Biochemist: The target is a putative bacterial 4-hydroxy-4-methyl-2-oxoglutarate aldolase: MPTRIYTKTLNHLEAAALQEWAEVPVTIISDITNGRIIVDPRIRPLRPFPLGRRMVGRAITAWCERADFGPALHAIDIAEAGDVVVIDAGGSVETAYVGELLSGFARQKKISGLVVNGAVRDIDTLASWDDFPVYCLGNTARGPLSKERGSVNGPIVFGGVPTKPGDIVLGDNDGLAIIPVEEAPPLLEAGSKRTRMEEEWKRQLDSGRTLQDVFSIPETI

The starting design is an 88-residue minibinder: PSESTKKFLKELLPALKFALKKIKSERTRGTIAMAISYVEKGELKGVDFEQGKEMLKDAKAMGLSDDDYAYQVAQIAALIELGVMAAR

In silico complex, binder last:
Amino acid sequence: MPTRIYTKTLNHLEAAALQEWAEVPVTIISDITNGRIIVDPRIRPLRPFPLGRRMVGRAITAWCERADFGPALHAIDIAEAGDVVVIDAGGSVETAYVGELLSGFARQKKISGLVVNGAVRDIDTLASWDDFPVYCLGNTARGPLSKERGSVNGPIVFGGVPTKPGDIVLGDNDGLAIIPVEEAPPLLEAGSKRTRMEEEWKRQLDSGRTLQDVFSIPETI
Amino acid sequence: PSESTKKFLKELLPALKFALKKIKSERTRGTIAMAISYVEKGELKGVDFEQGKEMLKDAKAMGLSDDDYAYQVAQIAALIELGVMAAR
Repeated sequence: MPTRIYTKTLNHLEAAALQEWAEVPVTIISDITNGRIIVDPRIRPLRPFPLGRRMVGRAITAWCERADFGPALHAIDIAEAGDVVVIDAGGSVETAYVGELLSGFARQKKISGLVVNGAVRDIDTLASWDDFPVYCLGNTARGPLSKERGSVNGPIVFGGVPTKPGDIVLGDNDGLAIIPVEEAPPLLEAGSKRTRMEEEWKRQLDSGRTLQDVFSIPETI
Repeated sequence: PSESTKKFLKELLPALKFALKKIKSERTRGTIAMAISYVEKGELKGVDFEQGKEMLKDAKAMGLSDDDYAYQVAQIAALIELGVMAAR
């Protein structure tokens, strides 16, 4: 069964609009959506991000059958600078779906990062890259057994979040969010508003106001 | 809805329920449960039924383990939710 590649016509943001998202913490997106678009928190970056850095990009999706990395290969091959390749391997850590060679090719292409609902390998090399984020569930020495199955650029459920090509992938040290491209303008506006509100809360606390005053905490007895 | 869409939904509902039982991720189970609710209530405005039919046909084609089949069905649940939310 060959790898299925869906059409590449994407509704997506251009680089300037993507850059605006680099200023939005994943925690803010969680708060304004009640966690709806926050990816499974077990999917972690291989190394902590430098302070103030975030991964931002346009989703290219890959769904991998067990032990088959065909979609990861094809998705990385078609992805462009500014994309994030989103690899769903069903949460299995039995097989590494990318290692140094494939991830190195993605890095050379200036792909913005890789996010894997599954395992990776060659972590001494992958974790040494301070310019190329990789998120995953774990690592294993076991490589894939085939490259002939699965799909690319279809809808997926990535770590519990419905994800399609062109959606915004936002990542920092607190996790991953998938922002539907259709919701990007109102979510950016709401995120900016929430950021200003939290700055005001911080100012009030810094001036000596109590937690109860600032957050309207229910009274105790 | 067309007769082929009615047939698709009739086949899809048991597949979603199977995937719900098989998949352990709480968040992914939530997405599947929402899709079941949309199908049962007929709240399907915005869903790309032609893509869903192709995806289900592909899932049934052959050779999938129960785990891989469950996750391919979960992709159809994502299609449903994405369609419904885009139409709102």

Where do they meet?

Structural biologist: The structures and binding outcomes here are all computed, with no experimental measurement behind them. The binder's helix 4 lies across the target's Trp63, Pro155, Ile156 and Pro162. Helix 3 reaches the target's Arg4 and Pro155, while helix 2 meets its Ile38, Val157 and Gly160. Each variant is compared with the parent sequence, the best design up to that point.

Biochemist: What does Met55Tyr do in the binder's helix 3?

Structural biologist: That variant is expected to be a much weaker binder. Met55 rests against the target's Pro155, and with tyrosine there is no reliable bound structure. The spot may need methionine's slender, flexible shape.

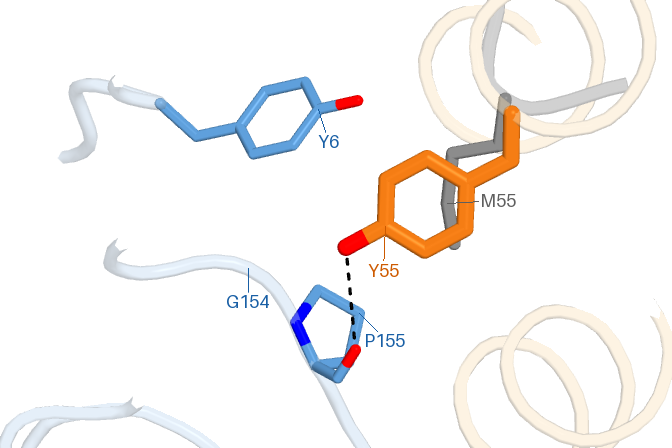
Met55Tyr, with the old side chain gray, the new one orange, and the target's Tyr6, Gly154 and Pro155 blue. Each close-up shows one of several predicted models, with close polar atoms joined by dashes; the description keeps to bonds found in a majority of the models.

Biochemist: And Asp68Glu, in helix 4?

Structural biologist: By the model, it is far less likely to bind. Asp68 hydrogen-bonds to the backbone of the target's Arg66 while lying against its negatively charged Glu65. The variant cannot be placed with confidence, but a longer acid might bring the like charges closer.

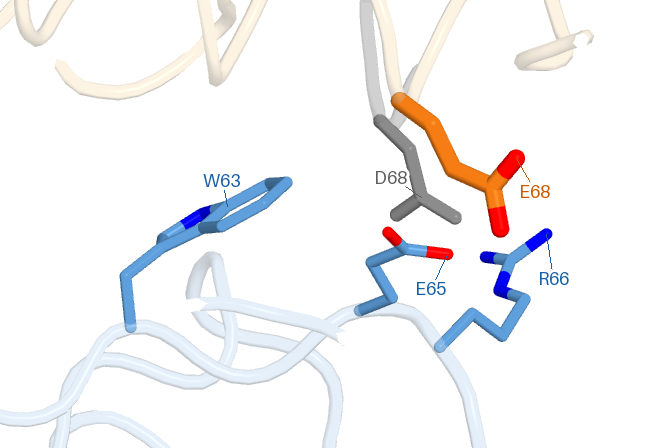
Asp68Glu, overlaid on the parent's pose, with target Trp63, Glu65 and Arg66.

Biochemist: What about Ala74Met, in the same helix?

Structural biologist: A weaker binder is expected. Ala74 only grazes the target's Val157, and the methionine variant has no dependable docking. There may be little room for a long side chain.

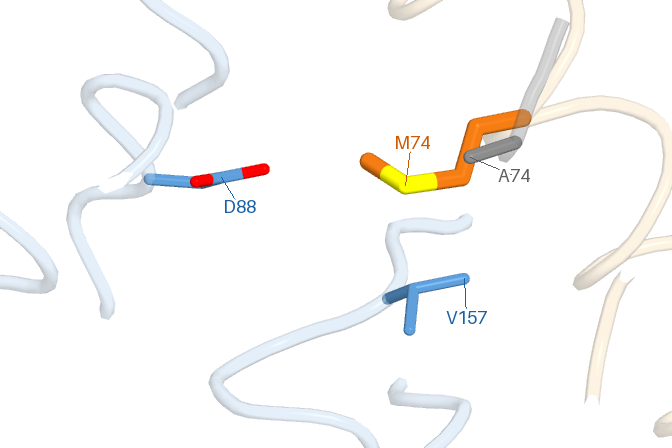
Ala74Met beside target Asp88 and Val157.

Biochemist: How does Met55Val fare?

Structural biologist: It is much less likely to bind, by the model, and its placement is uncertain. Short, branched valine may not reach the target's Pro155 as methionine does, and it suits helices less well. Together with tyrosine, it suggests that shape matters here beyond hydrophobicity.

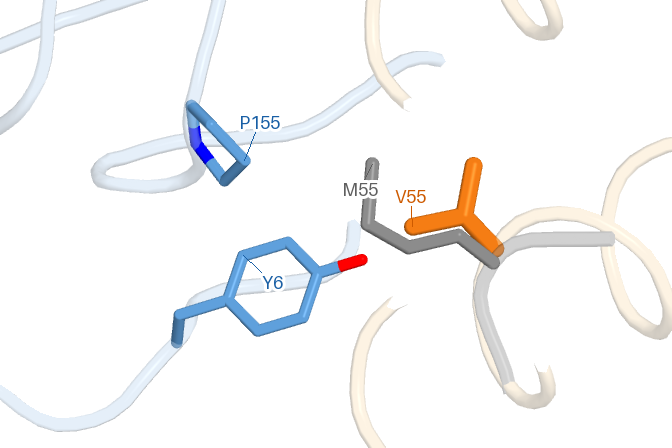
Met55Val, overlaid on the parent's pose, with target Tyr6 and Pro155.

Biochemist: What happens with Glu81Lys + Leu82Tyr, late in helix 4?

Structural biologist: The pair is expected to make a much weaker binder. Both original residues lie against the target's Pro162, and Leu82 also meets its Lys164. No trustworthy complex emerges, and the charge reversal cannot be separated from the added bulk.

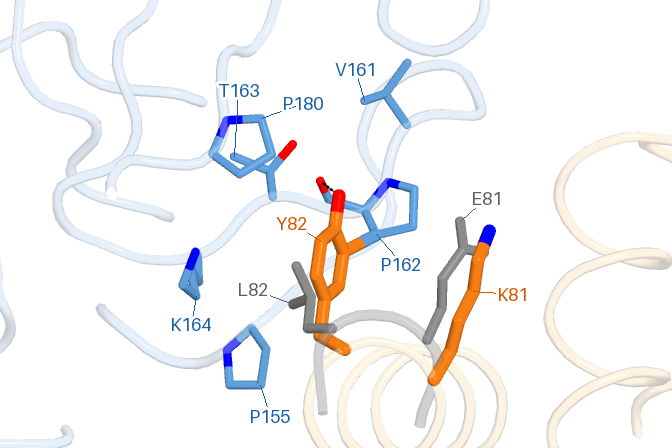
Glu81Lys + Leu82Tyr near target Pro162, Thr163 and Lys164.

Biochemist: And Thr28Gln + Glu81Trp, in helices 2 and 4?

Structural biologist: Binding is far less likely, by the model. Thr28 sits against the target's Val157 and hydrogen-bonds to its Gly160 backbone, a fit that longer glutamine might spoil. With no clear bound arrangement, though, the tryptophan could equally be responsible.

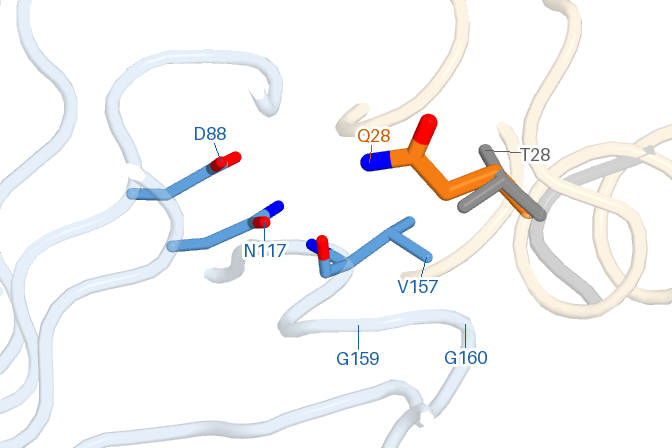
Thr28Gln, overlaid on the parent's pose, with target Val157, Gly159 and Gly160.

Biochemist: What of Gln51Met + Asp58Ser, both in helix 3?

Structural biologist: This too is expected to be a much weaker binder, with no settled position on the target. Gln51 only brushes the target's Tyr6 and Pro155, whereas Asp58 forms a salt bridge with its Arg4. Serine cannot supply that charge, a plausible cause, though neither change is tested alone.

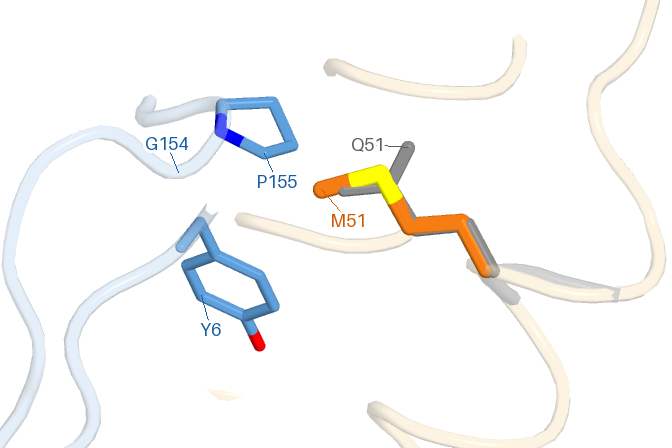
Gln51Met, overlaid on the parent's pose, with target Tyr6, Gly154 and Pro155.

Biochemist: What does Gln72Phe do in helix 4?

Structural biologist: It is expected to be a much stronger binder, and it becomes the parent sequence. Both side chains contact the target's Trp63, but an aromatic ring probably makes a better partner for the indole than a polar amide. Elsewhere, the binder's Glu54 and Met55 gain contact with target Tyr6, while its Thr31 lets go of target Val157 and Gly160, and its Asp67 loses a salt bridge to target Arg66.

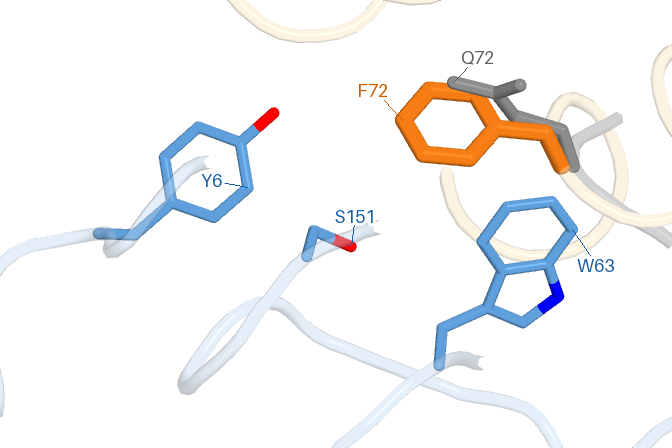
Gln72Phe with target Tyr6, Trp63 and Ser151.

Biochemist: And Ser25Asp, in a binder loop?

Structural biologist: The model makes it less likely to bind. Neither residue keeps a consistent contact with the target. The binder docks differently, but the contacts do not explain why.

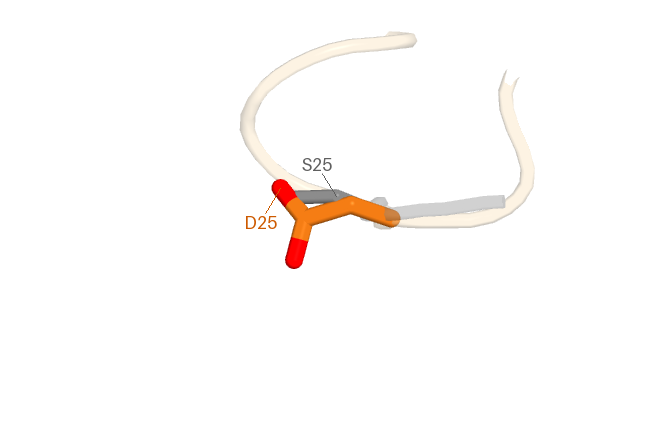
Ser25Asp, with the old binder overlaid on the new pose and no target residue close enough to draw.

Biochemist: How about Glu81Leu?

Structural biologist: A stronger binder is expected, so Leu81 joins Phe72 in the parent sequence. Glu81 by now only skims the target's Pro162, whereas leucine settles against it, presumably a better match for that nonpolar ring. The binder's Thr31 also regains target Val157 and Gly160, though its Glu54 loses some packing.

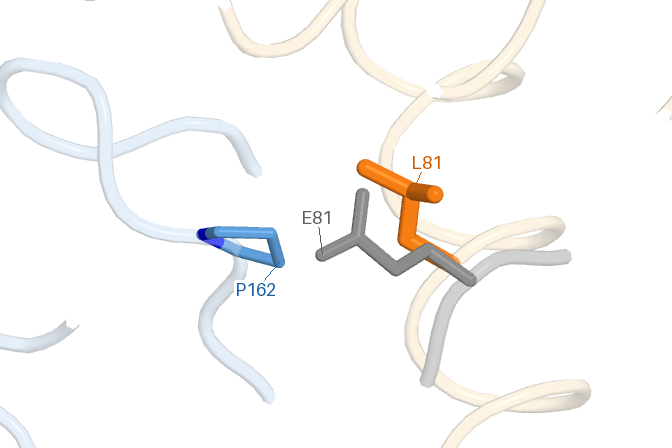
Glu81Leu beside target Pro162.

Biochemist: What happens with Arg27Gly, in helix 2?

Structural biologist: It is about as likely to bind, by the model, and the parent sequence stays. Arg27 hydrogen-bonds to the target's Ile38 backbone and lies against its Asp40; glycine merely grazes its Gly160. Those arginine contacts apparently contribute little overall.

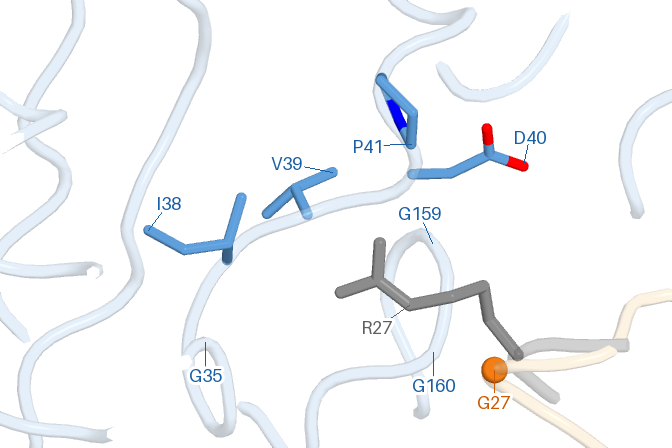
Arg27Gly with target Gly35, Ile38, Asp40 and Gly160.

Biochemist: And Tyr71Arg + Leu81Tyr, both in helix 4?

Structural biologist: This variant is more likely to bind, by the model, and both changes are carried forward. Arg71 keeps tyrosine's packing against the target's Trp63 and Gly90. It trades a hydrogen bond to the Gly90 backbone for bonds to the backbones of target Cys64 and Asp88, and adds a salt bridge to that aspartate. Tyr81 still covers target Pro162, while the binder's Thr31 loses its restored contacts. The new charge pair is an attractive explanation, but neither change can be credited alone.

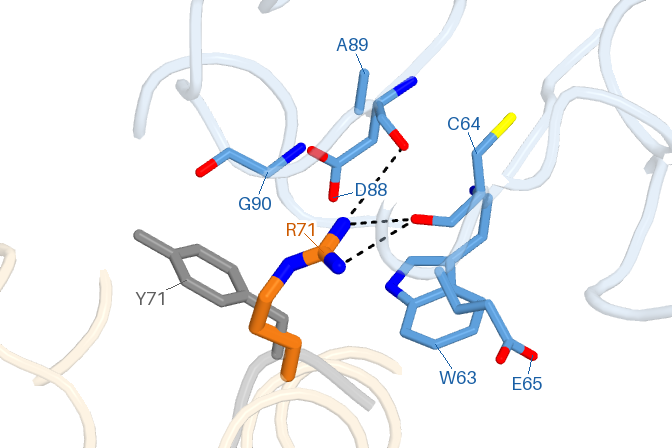
Tyr71Arg with target Trp63, Cys64, Asp88 and Gly90.

Biochemist: What does Asp68Tyr do?

Structural biologist: It is expected to be a similarly strong binder and is not kept. Tyrosine removes the like charge beside the target's Glu65, retains the bond to its Arg66 backbone and adds packing there. The binder's Arg71, however, loses its backbone bond to target Asp88 and its contact with Gly90, perhaps offsetting the gain. Since a large ring fits, size alone is unlikely to explain the glutamate result.

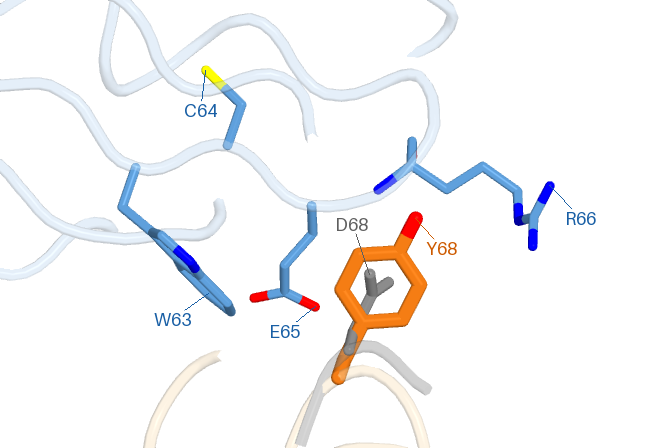
Asp68Tyr with target Trp63, Cys64, Glu65 and Arg66.

Biochemist: How does Gln51Glu fare?

Structural biologist: The modelled likelihood of binding is essentially unchanged, so glutamine stays. Glutamate replaces glancing contacts with a salt bridge to the target's Lys8. The cost of taking water from the charges may cancel their attraction.

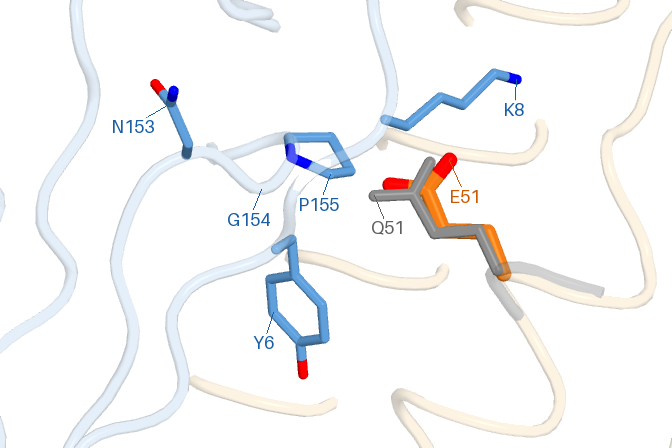
Gln51Glu with target Tyr6, Lys8, Asn153 and Pro155.

Biochemist: And Gln51Asn?

Structural biologist: Neither a stronger nor a weaker binder is expected, and the parent sequence stands. The shorter amide still just reaches the target's Tyr6 and Pro155, suggesting a peripheral position that accepts several polar residues.

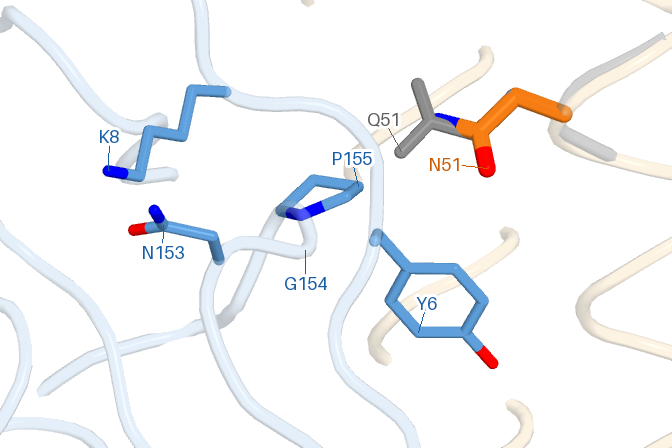
Gln51Asn with target Tyr6, Lys8, Asn153 and Pro155.

Biochemist: What about Ala78Asp, in helix 4?

Structural biologist: It is far less likely to bind, by the model. Alanine nestles against the target's Pro162. Aspartate touches target Val157 as well, but probably buries an unpaired charge between nonpolar groups. The binder also loses packing from Asp58 to target Arg4 and from Leu82 to target Thr163.

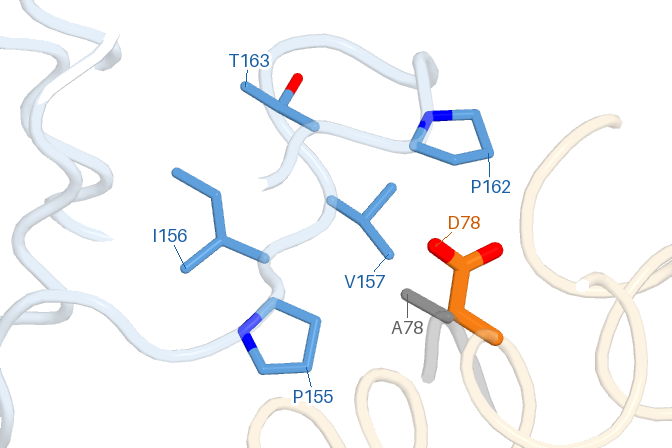
Ala78Asp with target Pro155, Val157 and Pro162.

Biochemist: And Leu82Ile?

Structural biologist: An equally strong binder is expected, more or less, and leucine is retained. Isoleucine keeps the target's Pro162 and Lys164 but misses its Thr163, and the binder's Ala86 parts from target Glu182. Those outer contacts seem dispensable.

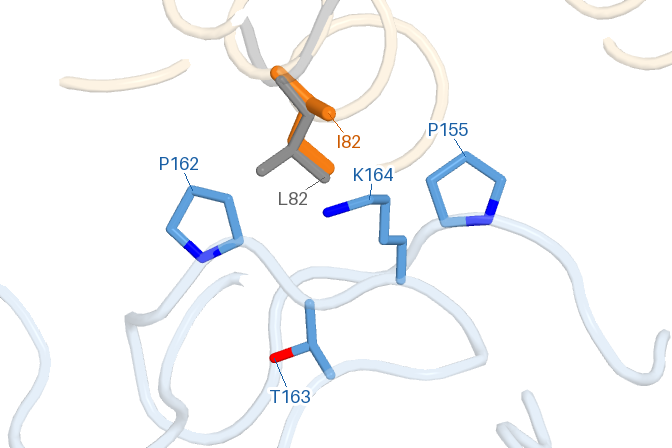
Leu82Ile with target Pro162, Thr163 and Lys164.

Biochemist: Which design ranks highest overall?

Structural biologist: The one carrying Tyr71Arg + Gln72Phe + Glu81Tyr, which is expected to be a much stronger binder than the starting design and has a confidently predicted interface.

Its sequence is: PSESTKKFLKELLPALKFALKKIKSERTRGTIAMAISYVEKGELKGVDFEQGKEMLKDAKAMGLSDDDYARFVAQIAALIYLGVMAAR

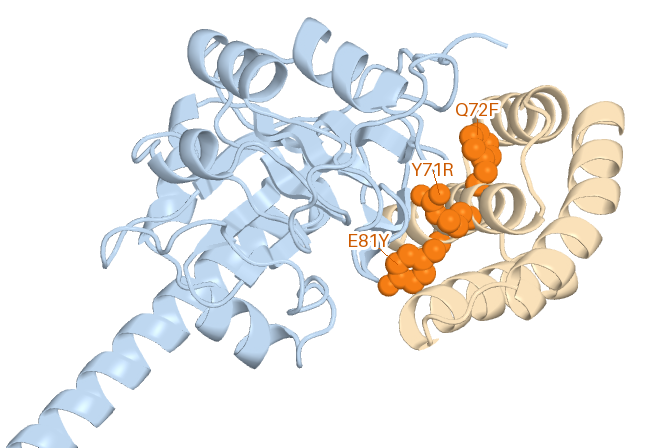
The whole final complex, with the target pale blue, the binder pale orange and the side chains that differ from the start as orange spheres.

Biochemist: So what does this target want from a binder?

Structural biologist: The predictions favor an interface carried by helix 4, with an aromatic ring at binder position 72 against the target's Trp63. Around the target's Pro162, they favor small, nonpolar Ala78, leucine or tyrosine at 81, and leucine or isoleucine at 82. Arginine at binder position 71, facing target Asp88, is favored at least alongside Tyr81. On helix 3, they favor Met55 against target Tyr6 and Pro155, and probably an acid at 58 to pair with target Arg4. Binder positions 27 and 51 look more forgiving.

In the binder, the predictions argue against aspartate at 78 or 25, glutamate at 68, methionine at 74, and tyrosine or valine at 55. They also disfavor Glu81Lys + Leu82Tyr, Thr28Gln + Glu81Trp and Gln51Met + Asp58Ser, judged only as pairs. Overall, they reward well-fitted nonpolar cover for the target's tryptophan and prolines, while an extra contact or salt bridge does not by itself promise a gain.